Biochemist: The target is a STAS domain-containing protein from Micromonosporaceae, with the sequence: MRTRDDGTIVLQPHGEVGLDAAVELRQTLVHLVRRVRPCRLVVDLAEVTSLDDINAGTLVAIVPVADEHGVAVFLDNSPAGVADLLCACGVPQQRLRPLPA

The starting nanobody is: EVQLVESGGGLVQAGDSLRLSCTASGRNFITASFAWFRQAPGKEREFVSVIRWILGRTDYADSVRGRFSISADSAKNTVYLQMNSLKPEDTAVYYCAVTSTWSPRLGRSESRYEHWGQGTQVTVSS

Backbone model:
């Protein structure tokens, strides 16, 4: 689910998102927010098996940057350990959306 | 649904060049990675090259590095494989493949790819 009819772009990271991914994840998010500028960017975390502190911080930090560019960012479907880390990094709660029931 | 259509295969002489095309349809591919794989007769399918659409990062199998070049034209939803200095051992059916998931490393394993084209034959004679 990469683009929805309502102008939403979905980025779906897969697997272990560790320090080796930090530069490319940041560059990808910045490009989406500053250049592509969809109305809504969903980062779908359902397939993430681990997320390190630097990348978690990047995911949280992009939210206010995206707001400045008119992009609403949501972090969806976080596994429990990933969700705890994002909360510890200060994610706005309305931007962290759980798996549907 | 995602559809991939390869074209550009054919019969060429050793040392010639050939460009393969893979046209994608069915959705927006901005977060996707596209790869070329090939399968010679009696061999397992092997990785050739990959491009991540959004920032244009690429990788190549050692056997083709320096001779093959992968690129993309987002306006046409098309991925290209430019094959230079072709050798008889490059003879194979070439497949285009795509994955919509993002991973820290560009995927070199065929198991990472969700959708596949039908393939195009490349034959390099001596």

Structural biologist: All structures and binding effects here are computed, and it would take experiments to confirm them.

Biochemist: Numbering each chain sequentially, the first candidate carries Ile54Gly in the nanobody's CDR2 and Pro104Leu in CDR3. What happens?

Structural biologist: Predicted binding is sharply reduced, with no reliable bound structure. Ile54 lies against Thr28, His31 and Leu32 of a target helix, and Pro104 against the target's Val17 and Ala21. Glycine removes a hydrophobic side chain and leucine may loosen CDR3, so either could be responsible.

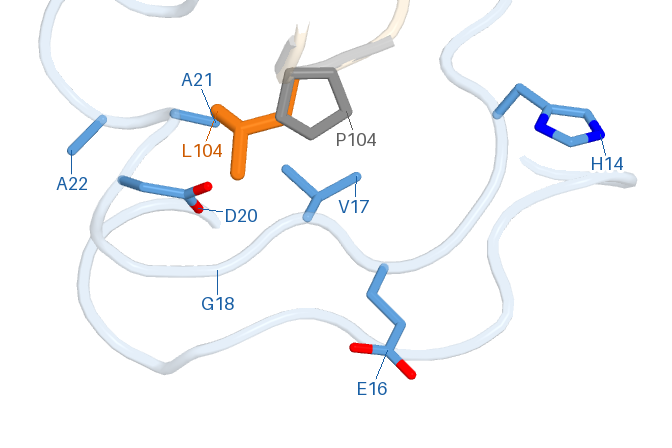
Pro104Leu near the target's Val17 and Ala21, with the old side chain gray, the new one orange and target residues blue. Only one of the repeated predictions is pictured each time, with dashes for its possible hydrogen bonds; the description keeps to bonds found in a majority of the models.

Biochemist: What about Asn28Val in CDR1 with Ser100Arg in CDR3?

Structural biologist: The pair is predicted to diminish binding greatly, leaving the pose uncertain. Asn28 rests on the target's Thr3, while Ser100 grazes its Arg2. Losing the polar amide could hurt, as could bringing two positive charges together.

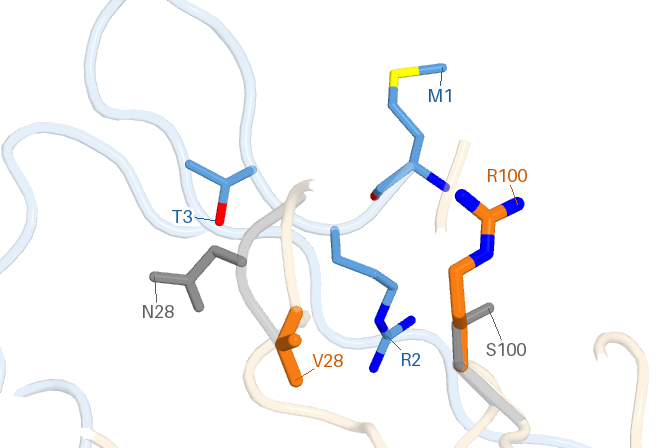
Asn28Val and Ser100Arg with the target's Met1, Arg2 and Thr3.

Biochemist: How does Trp102Leu in CDR3 fare?

Structural biologist: Predicted binding is heavily reduced, and no dependable pose emerges. Trp102 nestles among the target's Leu11, Pro13, Glu24 and Leu25, and its backbone hydrogen-bonds to those of Gln12 and His14. Leucine is probably too small to replace the broad ring that fills this space between strand and helix.

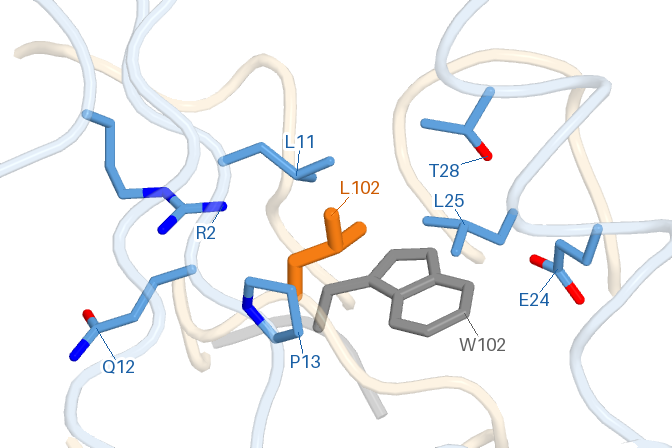
Trp102Leu amid the target's Leu11, Pro13, Glu24 and Leu25.

Biochemist: And Thr31Ile in CDR1?

Structural biologist: It is predicted to diminish binding severely, with no clear placement of the nanobody. Thr31 hydrogen-bonds to the backbone of the target's Val10 and touches Leu11. Isoleucine is bulkier and lacks a hydroxyl, which likely suits this strand poorly.

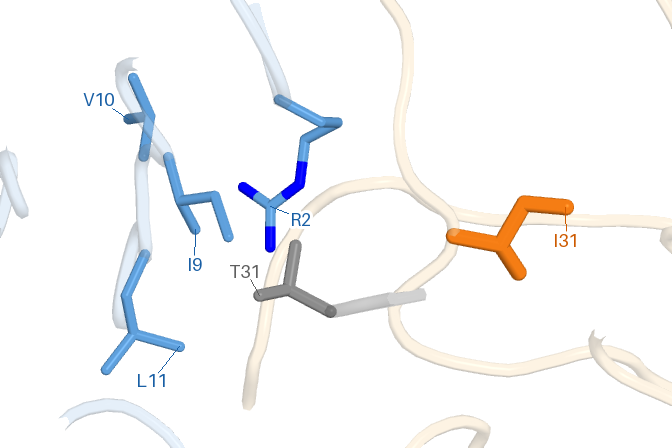
Thr31Ile beside the target's Ile9, Val10 and Leu11.

Biochemist: Back in CDR2, what does Ile54Thr do?

Structural biologist: Predicted binding is reduced, and the bound arrangement becomes doubtful. Threonine keeps isoleucine's branching but brings a hydroxyl to the patch formed by the target's Thr28, His31 and Leu32. That surface seems to prefer a nonpolar partner.

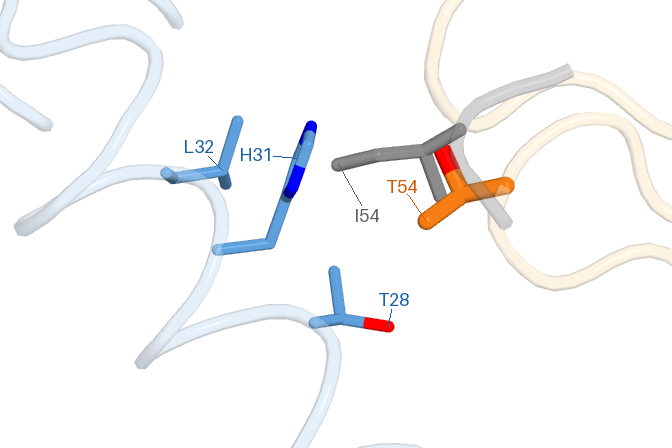
Ile54Thr facing the target's Thr28, His31 and Leu32.

Biochemist: How about Arg57Tyr in the same loop?

Structural biologist: Predicted binding is essentially unchanged, so the starting design remains the incumbent. Tyrosine gives up arginine's salt bridge to the target's Glu24, but still leans on that residue and adds a hydrogen bond to Gln27. The exchange may balance out, particularly as the nanobody's Arg52 also pairs with Glu24.

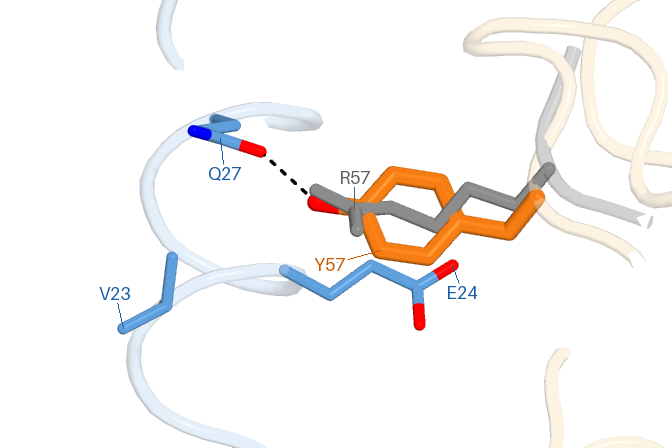
Arg57Tyr near the target's Glu24 and Gln27.

Biochemist: What comes of Thr31Val together with Ser103Ala in CDR3?

Structural biologist: Predicted binding is greatly reduced, without a trustworthy pose. Valine matches threonine's shape but cannot hydrogen-bond through its side chain to the target's Val10. That fits the isoleucine result, although Ser103, which brushes the target's His14, also loses its hydroxyl and may contribute.

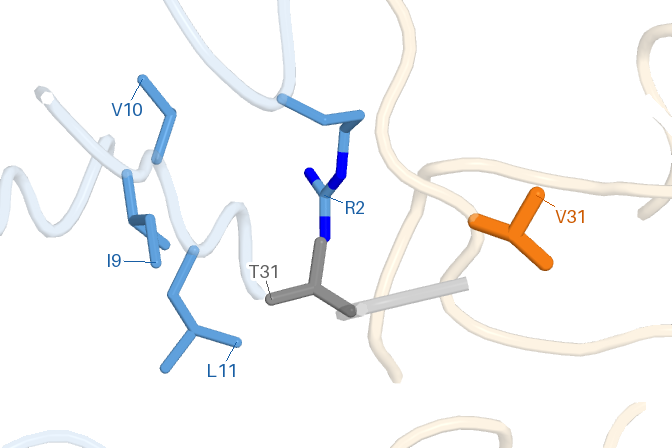
Thr31Val alongside the target's Val10 and Leu11.

Biochemist: What is the effect of Thr99Arg in CDR3?

Structural biologist: It is predicted to boost binding, and this candidate becomes the incumbent. Thr99 has no lasting contact, and arginine only skims the target's His14. Elsewhere, the nanobody's Thr31 gains contact with the target's Met1 and Leu32, and Ser100 forms a backbone hydrogen bond with Met1, while Arg52 loses its close packing against Glu24. The benefit may come indirectly, through how the loops settle.

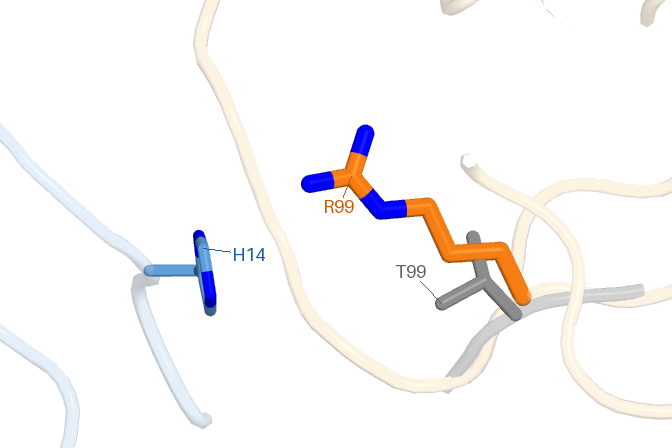
Thr99Arg with the target's His14.

Biochemist: With Arg99 in place, what does Asn28Thr do?

Structural biologist: Predicted binding is drastically reduced, and the pose is unreliable. Asn28's contact with the target's Thr3 hardly explains so large an effect. Both replacements so far branch close to the backbone and lack the amide, so asparagine may help shape CDR1.

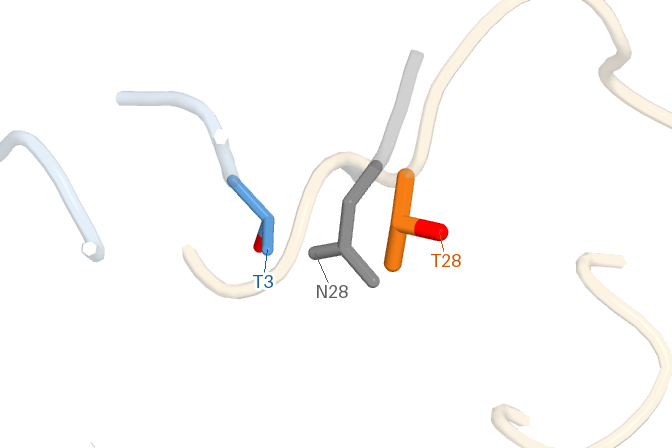
Asn28Thr next to the target's Thr3.

Biochemist: And Leu55Tyr in CDR2?

Structural biologist: That mutation is predicted to diminish binding steeply, with no convincing complex. Leu55 sits against Gln27 and His31 on the target helix. A longer, rigid aromatic side chain may not fit where leucine does.

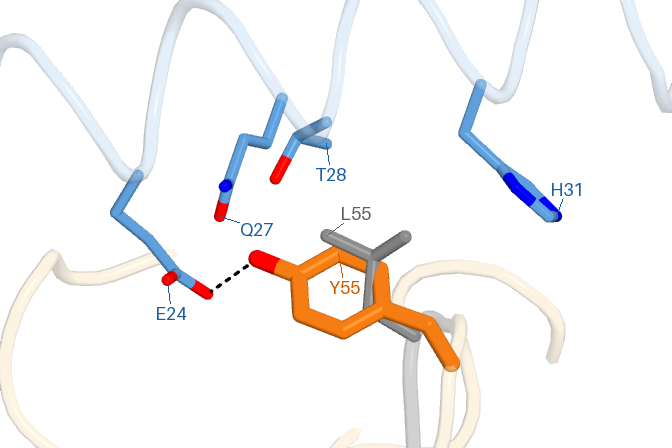
Leu55Tyr by the target's Gln27 and His31.

Biochemist: How does Arg27Tyr in CDR1 turn out?

Structural biologist: Predicted binding is reduced. Both the old and new side chains lie against the target's Arg2, so the contacts offer little explanation. A bulky ring may be harder to accommodate there than a flexible chain.

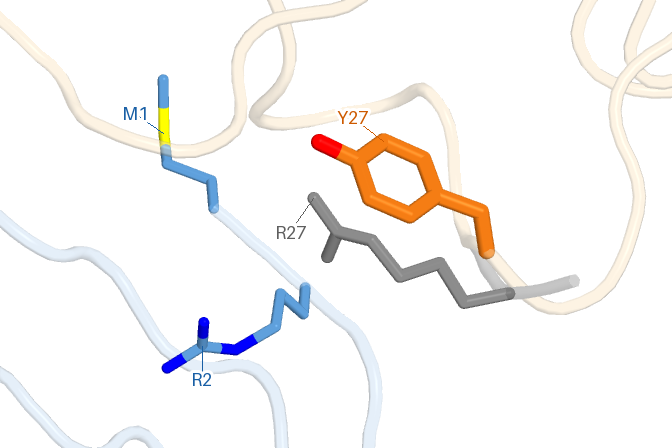
Arg27Tyr near the target's Met1 and Arg2.

Biochemist: What about combining Thr31Asp and Arg57Ser?

Structural biologist: Predicted binding is strongly reduced, and the nanobody finds no well-defined position. In the incumbent, Thr31 touches the target's hydrophobic Met1, Leu11 and Leu32, an awkward setting for a negative charge. Serine is also probably too short to replace Arg57's salt bridge to Glu24 and hydrogen bond to Gln27. The two effects cannot be separated.

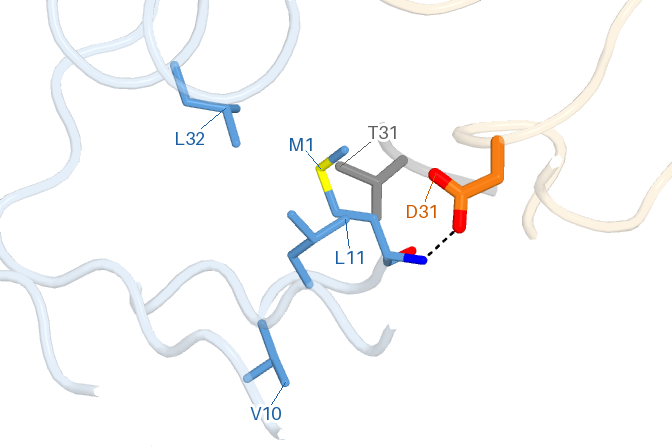
Thr31Asp among the target's Met1, Val10, Leu11 and Leu32.

Biochemist: What does Glu114Asp in CDR3 do?

Structural biologist: Predicted binding is improved, making this the new incumbent. Neither residue keeps a contact with the target, so the interface does not explain the gain. The shorter acidic side chain might subtly alter the loop's shape.

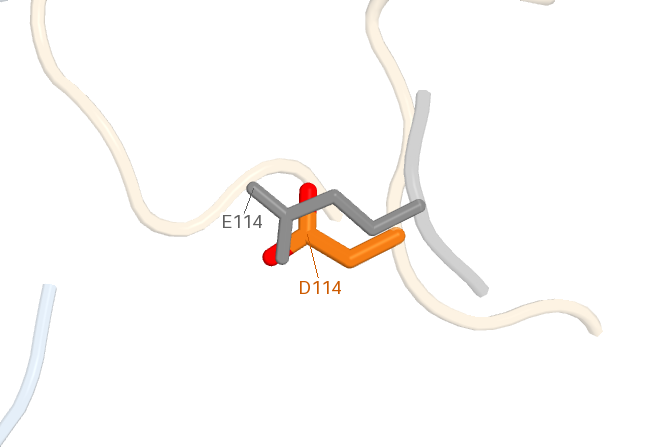
Glu114Asp, with no target residue close enough to be drawn.

Biochemist: Adding to that, how do Trp53Val and Ile54Val in CDR2 fare?

Structural biologist: Together they are predicted to boost binding, and both carry forward. Position 53 makes no persistent target contact before or after. Val54 stays against the target's Thr28 and Leu32, and its backbone now hydrogen-bonds to His31. The nanobody's Arg52 packs against Glu24 again, while Thr31 loses touch with Leu32. Unlike threonine, valine keeps position 54 nonpolar, which plausibly suits the helix, but neither mutation can take sole credit.

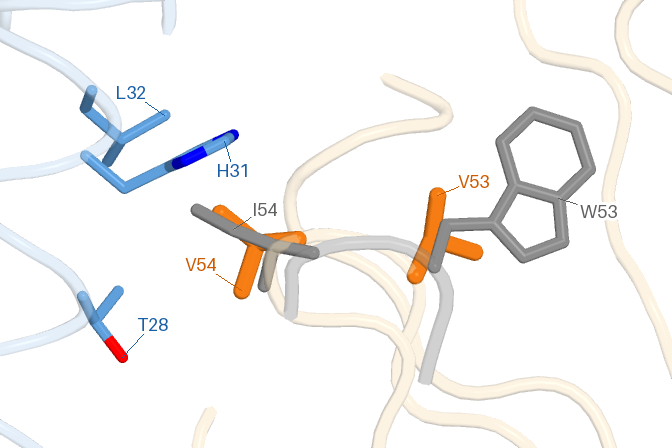
Trp53Val and Ile54Val with the target's Thr28, His31 and Leu32.

Biochemist: And Arg52Thr with Arg57Tyr?

Structural biologist: Predicted binding is massively reduced, with no credible pose. Both arginines form salt bridges with the target's Glu24, and neither replacement can. Since Arg57Tyr alone is tolerated in the starting design, either Arg52 matters more or Glu24 needs a positive partner from one of the two positions.

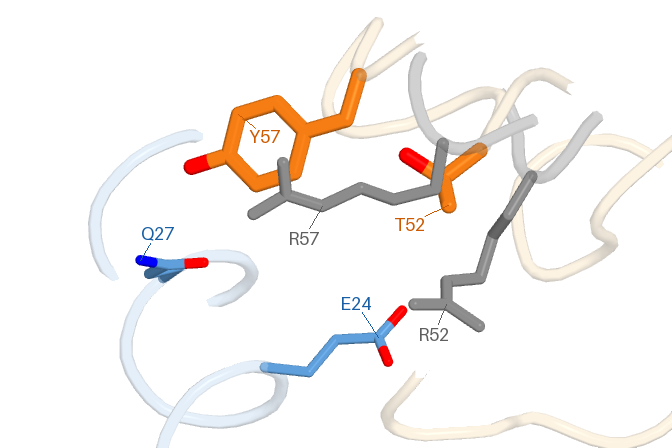
Arg52Thr and Arg57Tyr near the target's Glu24 and Gln27.

Biochemist: What follows from Ala32Arg in CDR1 plus Gly107Ser in CDR3?

Structural biologist: Predicted binding is improved, and this candidate takes over as the incumbent. Neither position holds a contact with the target, before or after. However, the nanobody's Ile30 trades the target's Val36 for Leu32, and Thr31 gains packing against Val10 and Leu32. One or both mutations may help seat CDR1 between strand and helix.

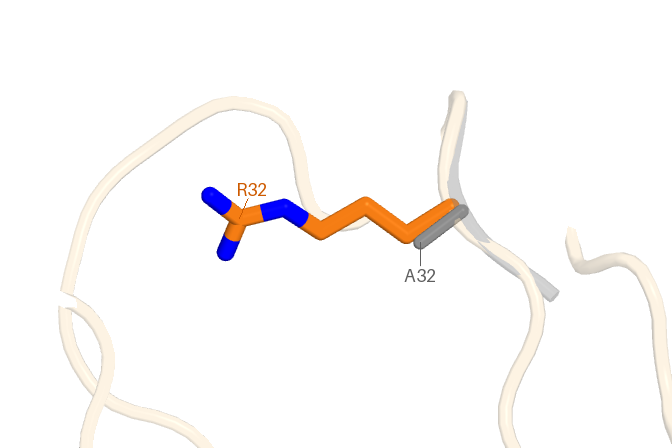
Ala32Arg, with no target residue near enough to appear.

Biochemist: On that incumbent, what does Arg27Lys do?

Structural biologist: It leaves predicted binding about the same, and the incumbent stays. Arg27 now forms salt bridges with the target's Asp5 and Asp6, whereas lysine merely brushes Asp5. Those bridges apparently add little, as is common for charges exposed to water.

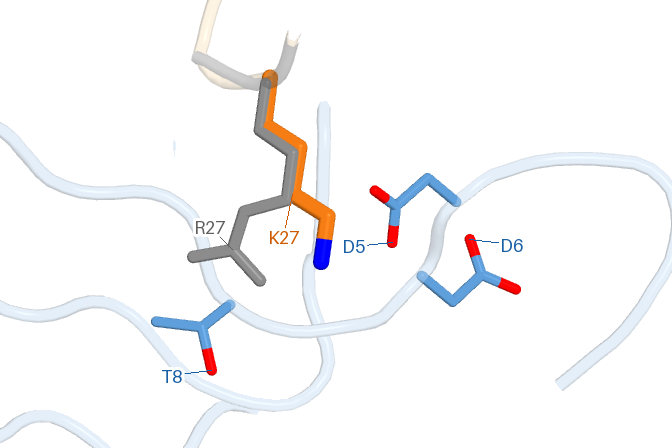
Arg27Lys near the target's Asp5, Asp6 and Thr8.

Biochemist: And Arg27Asn?

Structural biologist: Predicted binding is practically unchanged, so arginine is kept. Asparagine replaces the salt bridges with a hydrogen bond to the backbone of the target's Arg4. A positive charge seems optional here, though the earlier tyrosine result suggests that not every side chain fits.

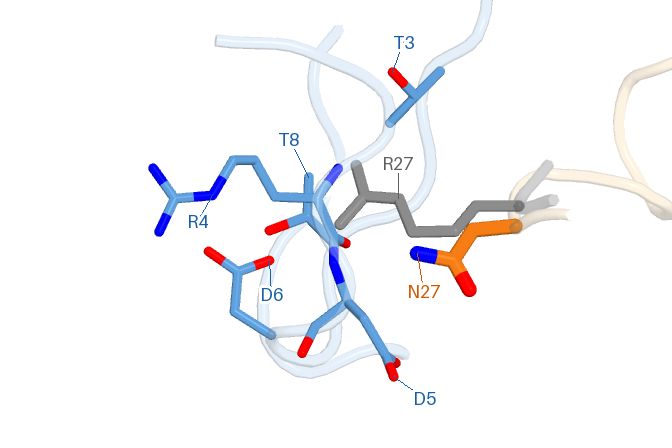
Arg27Asn with the target's Arg4, Asp5 and Asp6.

Biochemist: Which design is best overall?

Structural biologist: The one carrying Ala32Arg, Trp53Val, Ile54Val, Thr99Arg, Gly107Ser and Glu114Asp. Its predicted binding is greatly improved over the start, and its interface is modelled with confidence. Its sequence is: EVQLVESGGGLVQAGDSLRLSCTASGRNFITRSFAWFRQAPGKEREFVSVIRVVLGRTDYADSVRGRFSISADSAKNTVYLQMNSLKPEDTAVYYCAVRSTWSPRLSRSESRYDHWGQGTQVTVSS

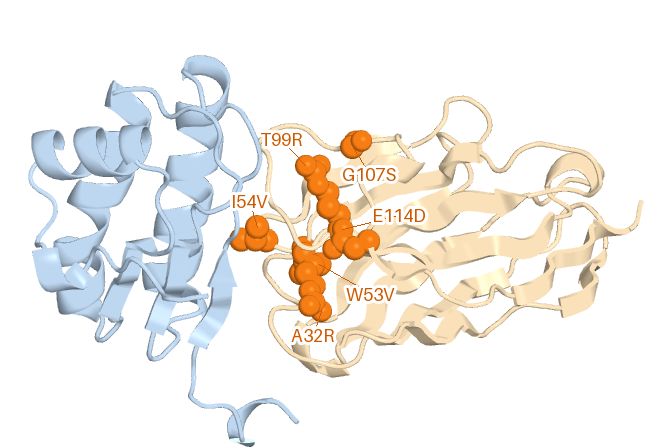
The whole final complex, with the target pale blue, the nanobody pale orange and side chains that differ from the start as orange spheres.

Biochemist: So what does this target want from a binder?

Structural biologist: The predictions favor a large aromatic side chain, the nanobody's Trp102, between the target's Leu11, Pro13 and Leu25, with backbone hydrogen bonds to Gln12 and His14. Along the target strand, they favor small polar residues, Asn28 and Thr31, both hydrogen-bonded to Val10's backbone in the final model, with Ile30 covering Ile9 and Leu32.

On the target helix, they favor aliphatic side chains, the nanobody's Val54 and Leu55, against the stretch from Gln27 to Leu32, and a positive charge facing Glu24, supplied by Arg52 and Arg57. The nanobody's Pro104 touches Ala21 and Arg105 pairs with Asp20, though neither is varied alone.

In the nanobody, they argue against shrinking Trp102, replacing Asn28 or Thr31, making position 54 polar, putting tyrosine at 27 or 55, or removing both arginines facing Glu24. The predicted gains come mostly from conservative changes or positions with little direct contact, so the predictions favor keeping the anchors and adjusting the loops around them.